The target is an L-rhamnose operon regulatory protein from Enterobacteriaceae, or possibly one domain of it: MPWRINFLSLRTLHRQLKQQTGLTPQRYLNRLRLMKARHLLRHSEASVTDIAYRCGFSDSNHFSTLFRREFNWSPRDIRQGRDGFLQ

The starting design is a 68-residue minibinder: MSLKERGEKLLKKIEAGDASEETLKEILDLDREFEEELEKGNISYDYVFDITIKLFEKYIEVRKKQAQ

The site is a helical surface where the target's Leu13, Leu17, Pro25, Tyr28, Leu29, Leu32 and Met35 form a largely hydrophobic patch, alongside polar Gln16, Gln20, Arg33, Lys36 and His39. The binder meets it with its second and third helices. All structures and binding effects here are model predictions, so experiments could tell a different story. Each mutant is built from, and compared with, the best design so far, called the parent.

## Mutant 1: position 46

The calculation is indifferent to p.Asp46Ser. The binder's Asp46 only grazes target His39, and serine has no lasting contact, so little seems to be at stake. The parent stays.

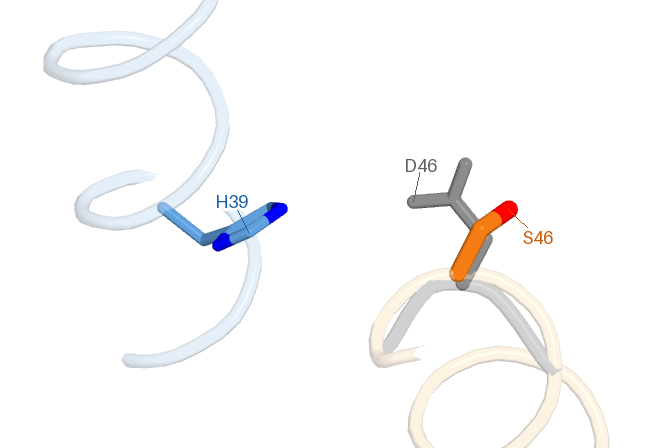
The p.Asp46Ser mutation, with the old side chain in gray, the new one in orange and target His39 in blue. Dashes in these pictures mark polar contacts in a single prediction; the text goes by what most predictions agree on, which may be fewer bonds.

## Mutant 2: position 53

Next, p.Ile53Leu is disfavored and dropped. In helix 3, Ile53 nestles against target Leu29, Leu32, Arg33 and Lys36, whereas leucine keeps only Leu32 and Arg33. The side chains are equal in size but branch differently, which suggests that shape matters here.

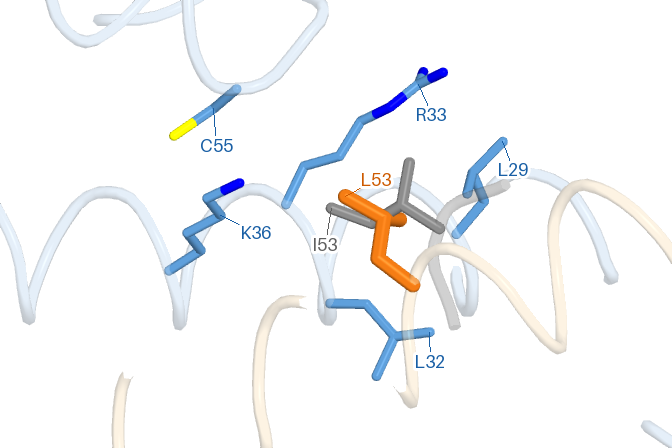
The p.Ile53Leu mutation among target Leu29, Leu32, Arg33 and Lys36.

## Mutant 3: position 16

The mutation p.Ala16Asn is neither favored nor disfavored, and is not kept. Neither residue at this helix 1 position engages the target, which may be why the added polarity is tolerated.

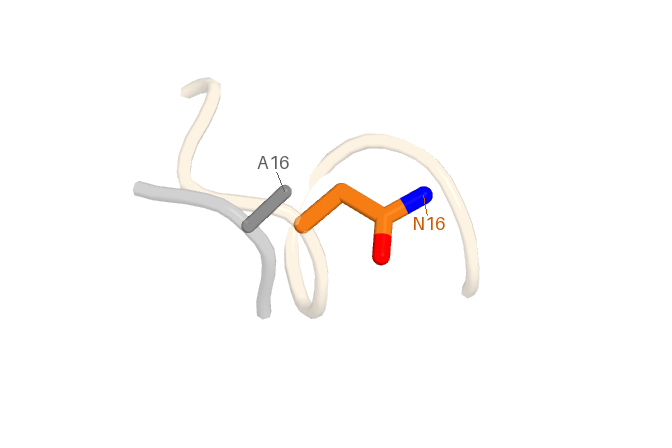
The p.Ala16Asn mutation, with no target residue close enough to draw.

## Mutant 4: position 27

The calculation favors p.Ile27Met, and this mutant becomes the parent. Neither side chain at this helix 2 position holds a contact with the target. The binder shifts on the site and its Arg63 leaves target Leu13, but the contacts do not explain the gain.

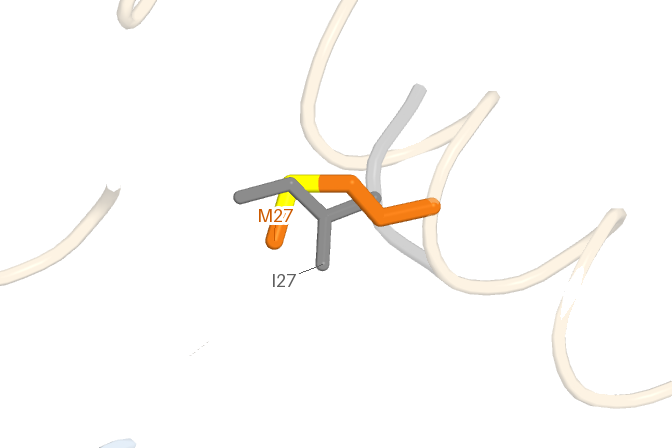
The p.Ile27Met mutation, with no target residue nearby.

## Mutant 5: positions 31, 38, 48 and 52

Together, p.Asp31Leu + p.Leu38Gly + p.Val48Ala + p.Thr52Ser are favored, and all four carry forward. Position 31 trades a hydrogen bond to target Tyr28 for nonpolar contact with it. Ser52 only brushes target Leu32, where threonine rested against it, and positions 38 and 48 remain outside the interface.

The binder also resettles, bringing its Leu28, Glu35 and Phe56 against target Thr21, Met35 and Leu17, respectively. That broader fit may be the benefit, but no single mutation can take the credit.

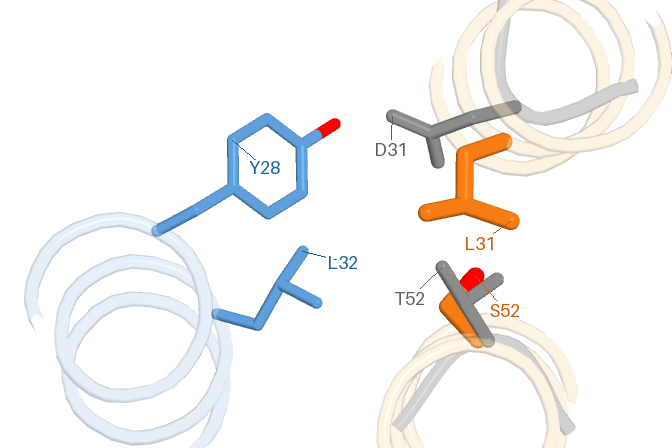
The p.Asp31Leu + p.Thr52Ser mutations beside target Tyr28 and Leu32.

## Mutant 6: position 31

With p.Leu31Asn, the calculation sees little difference, so leucine stays. Asparagine hydrogen-bonds to target Tyr28 instead of lying against it. Tyrosine offers both a ring and a hydroxyl, and either kind of partner appears to serve.

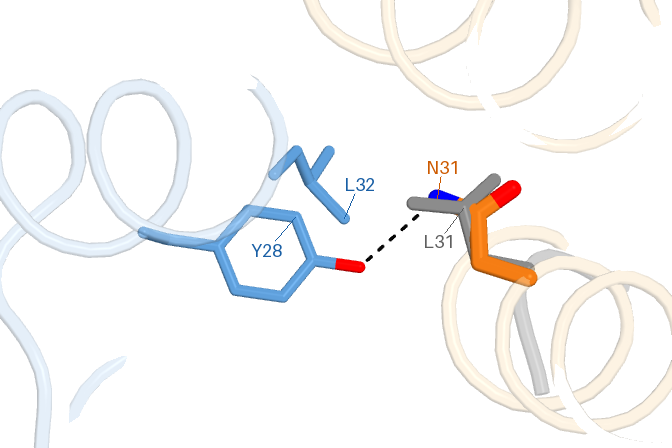
The p.Leu31Asn mutation near target Tyr28 and Leu32.

## Mutant 7: positions 18, 25, 31 and 52

The set p.Asp18Asn + p.Lys25Gln + p.Leu31Asn + p.Ser52Thr is strongly disfavored and discarded. Gln25 and Asn31 form hydrogen bonds to target Gln20 and Tyr28, while position 18 stays clear of the target and position 52 still skims target Leu32.

Elsewhere, the binder's Glu21 loses its hydrogen bond to target Gln16, and its Leu28 and Phe56 let go of target Thr21 and Leu17. These losses may outweigh the new bonds. Since Asn31 alone is tolerated, the cause probably involves the other mutations.

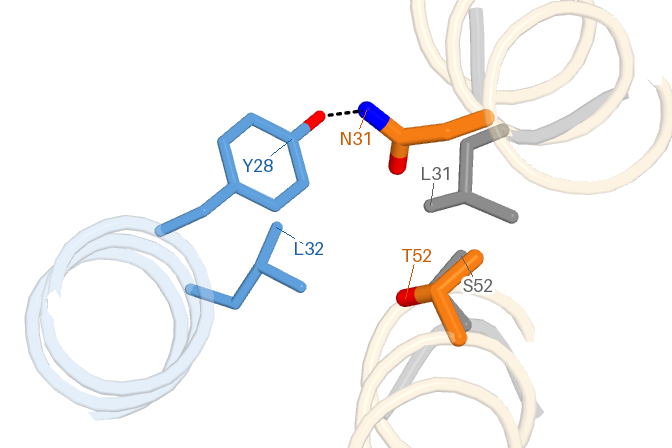
The p.Leu31Asn + p.Ser52Thr mutations with target Tyr28 and Leu32.

## Mutant 8: position 53

The calculation heavily disfavors p.Ile53Val, so isoleucine remains. In this parent Ile53 touches target Leu32 and Arg33, but valine reaches only Leu32, and the binder's Phe49 loses target His39. Valine keeps isoleucine's branching and leucine keeps its size, so the position seems to need both.

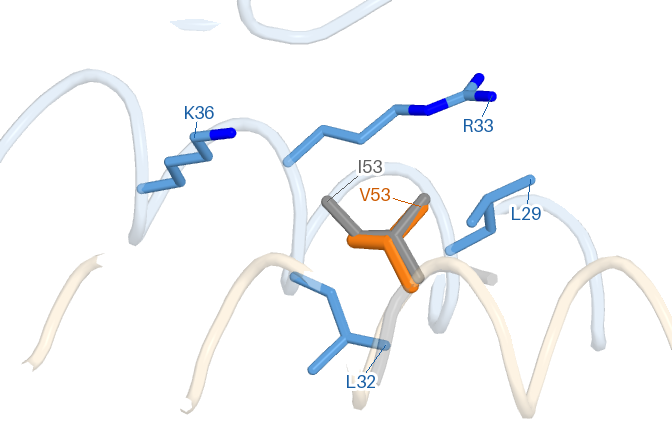
The p.Ile53Val mutation facing target Leu29, Leu32, Arg33 and Lys36.

## Mutant 9: positions 28, 46, 49 and 59

Combining p.Leu28Val + p.Asp46Ala + p.Phe49Ile + p.Tyr59His gives a strongly disfavored mutant, and the parent stands. Leu28 spans target Leu17, Gln20, Thr21 and Tyr28, but in the shifted complex valine merely grazes target Leu13. Ala46 touches target His39 without the hydrogen bond that Asp46 makes in this parent, and Ile49 loses that histidine altogether. Position 59 moves its faint contact from target Leu13 to Leu10. Smaller side chains plausibly leave the interface underfilled, though their effects cannot be separated.

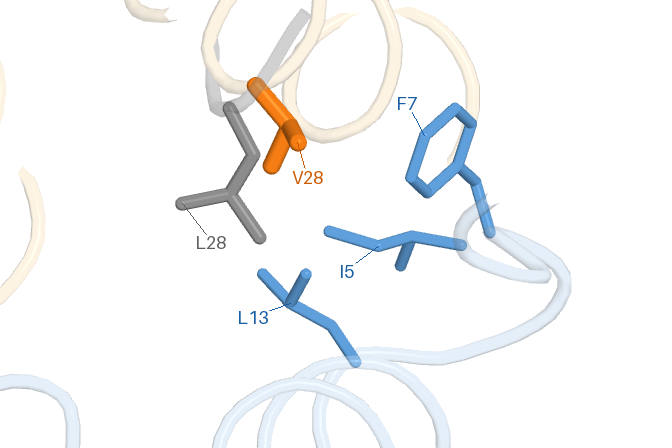
The p.Leu28Val mutation near target Ile5, Phe7 and Leu13, with the old binder laid onto the new pose.

## Mutant 10: position 17

The mutation p.Gly17Lys is neutral in the calculation and is left behind. This loop position has no persistent target contact with either residue, so the new charge apparently finds no partner there.

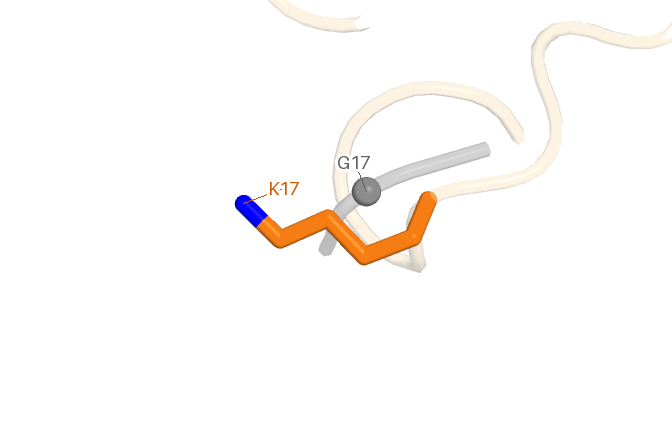
The p.Gly17Lys mutation, with no target residue in range.

## Mutant 11: position 45

The change p.Tyr45Gln is favored by the calculation and joins the parent. Both tyrosine and glutamine lean on target His39 from helix 3. An aromatic ring appears unnecessary here, but the unchanged contacts do not say why glutamine does better.

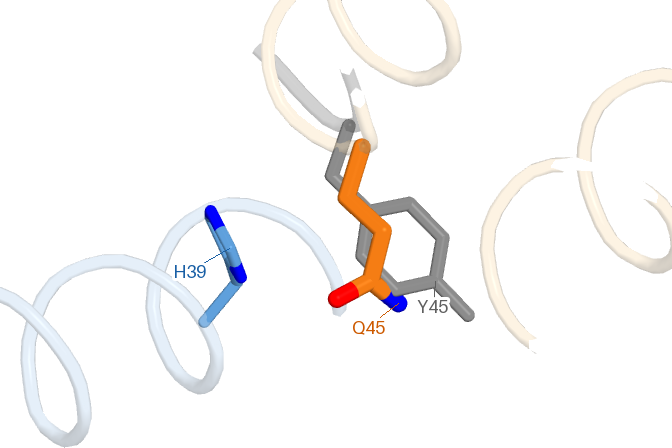
The p.Tyr45Gln mutation beside target His39.

## Mutant 12: positions 28, 35, 56 and 64

The calculation disfavors p.Leu28Glu + p.Glu35Ile + p.Phe56Leu + p.Lys64Val, and none is kept. The binder moves, and Glu28 holds none of leucine's contacts. Phe56 covers target Leu17, Pro25, Tyr28, Leu29 and Leu32, whereas Leu56 retains only Tyr28 and Leu29. Position 35 switches from target Met35 to Leu32, and position 64 loses target Leu10. A charge and a smaller side chain facing the hydrophobic patch are likely contributors.

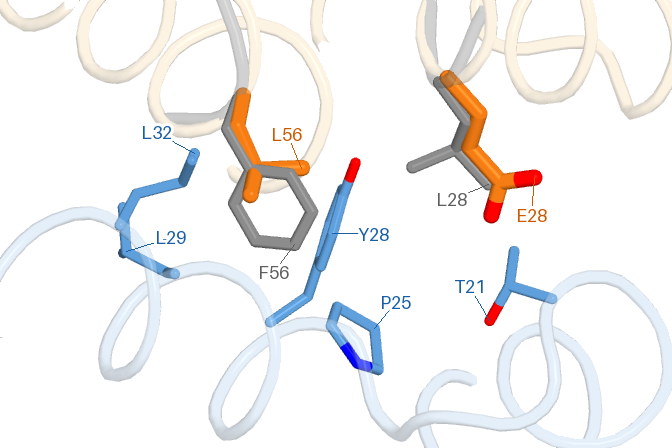
The p.Phe56Leu + p.Leu28Glu mutations near target Thr21, Pro25, Tyr28, Leu29 and Leu32, with the old binder overlaid on the new pose.

## Mutant 13: positions 27, 31, 38 and 45

The combination p.Met27Ile + p.Leu31Asn + p.Gly38Leu + p.Gln45Tyr is disfavored, leaving the parent in place. Positions 27 and 38 remain off the target, Asn31 hydrogen-bonds to target Tyr28, and position 45 still meets target His39. The binder's Asp46 loses its hydrogen bond to that histidine, and its Phe56 loses target Leu32. Undoing the individually favored Met27 and Gln45 could account for the decline.

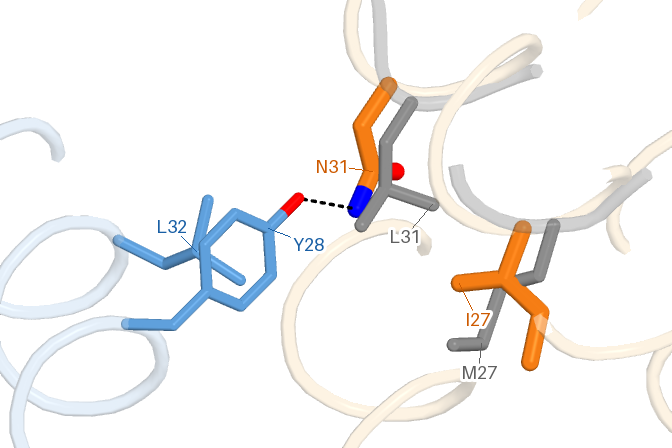
The p.Leu31Asn + p.Met27Ile mutations with target Tyr28 and Leu32.

## Mutant 14: positions 25, 28, 49 and 63

With p.Lys25Tyr + p.Leu28Glu + p.Phe49Gln + p.Arg63Asp, the mutant is disfavored by a wide margin and set aside. It cannot be placed reliably on the target, so its contacts are unknown. In the parent, Lys25 skims target Gln20, Arg63 rests on target Leu13, and Leu28 and Phe49 make broad contacts. Turning those last two polar may remove important anchors.

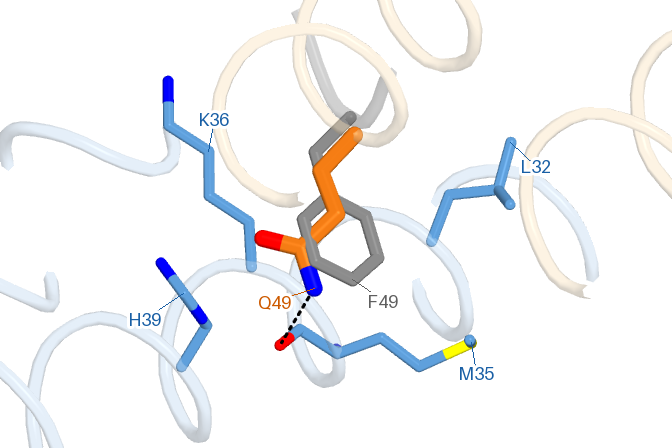
The p.Phe49Gln mutation with target Leu32, Met35, Lys36 and His39.

## Mutant 15: positions 31, 56, 63 and 67

The set p.Leu31Tyr + p.Phe56Met + p.Arg63Gln + p.Ala67Val is disfavored and not adopted. Tyr31 reaches target Leu32 as well as Tyr28, but Met56 gives up target Leu17 and Leu32. Positions 63 and 67 release target Leu13 and Leu10, and the repositioned binder's Leu28 loses target Gln20 and Thr21. The added contacts apparently fail to compensate.

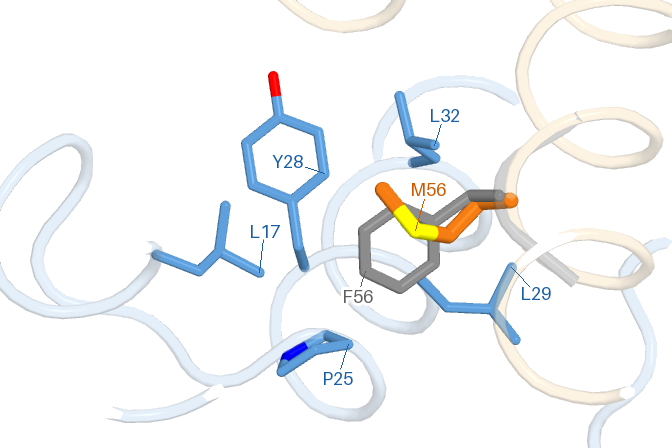
The p.Phe56Met mutation among target Leu17, Pro25, Tyr28, Leu29 and Leu32.

## Mutant 16: positions 35, 46, 49 and 50

The calculation strongly disfavors p.Glu35Trp + p.Asp46Asn + p.Phe49Trp + p.Asp50Ala, so the parent is retained. The tryptophans touch the same target residues as their predecessors. Asn46 loses the hydrogen bond to target His39, Ala50 cannot form the salt bridge to target Lys36, and the binder's Glu21 loses its hydrogen bond to target Gln16. Lost polar pairings, added bulk or both could be responsible.

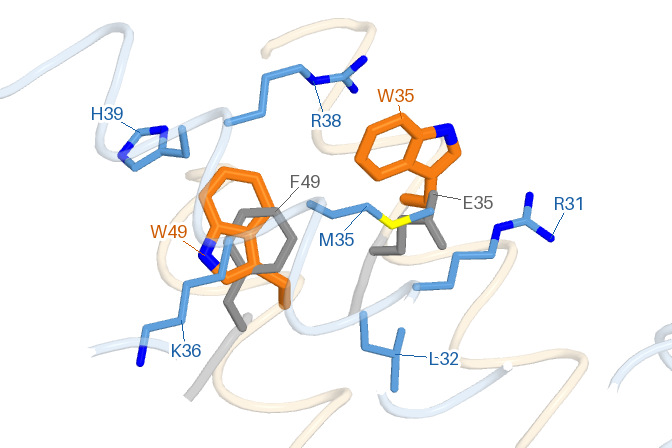
The p.Phe49Trp + p.Glu35Trp mutations near target Leu32, Met35, Lys36 and His39.

## What this target wants

The best design is mutant 11, which the calculation strongly favors over the start. It carries p.Ile27Met + p.Asp31Leu + p.Leu38Gly + p.Tyr45Gln + p.Val48Ala + p.Thr52Ser, and its interface is confidently predicted.

Its sequence is: MSLKERGEKLLKKIEAGDASEETLKEMLDLLREFEEEGEKGNISQDYAFDISIKLFEKYIEVRKKQAQ

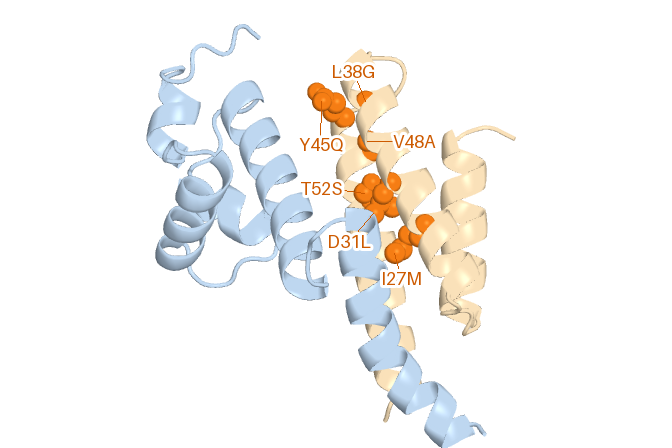
The final complex, with the target in pale blue, the binder in pale orange and side chains that differ from the start as orange spheres.

The predictions favor a closely fitted hydrophobic center. The binder's Leu28 and Phe56 cover the area around target Leu17 and Tyr28, its Ile53 fits against target Leu32, Arg33 and Lys36, and its Phe49 lies across target Met35, Lys36 and His39. The evidence is most direct for isoleucine at 53, since the others change only in groups.

Around that center, the favored design pairs acidic side chains with polar partners: Glu21 with target Gln16, Asp46 with target His39, Asp50 with target Lys36, and the untested Glu57 with target Arg33. The end of helix 3 rests on target Leu10 and Leu13. Binder position 31 accepts leucine or asparagine, while methionine at 27 and glutamine at 45 are preferred for reasons the contacts do not reveal.

The predictions argue against reshaping Ile53, and against combinations that shrink the hydrophobic anchors, make them polar, or swap the acidic contacts at 46 and 50 for extra bulk nearby.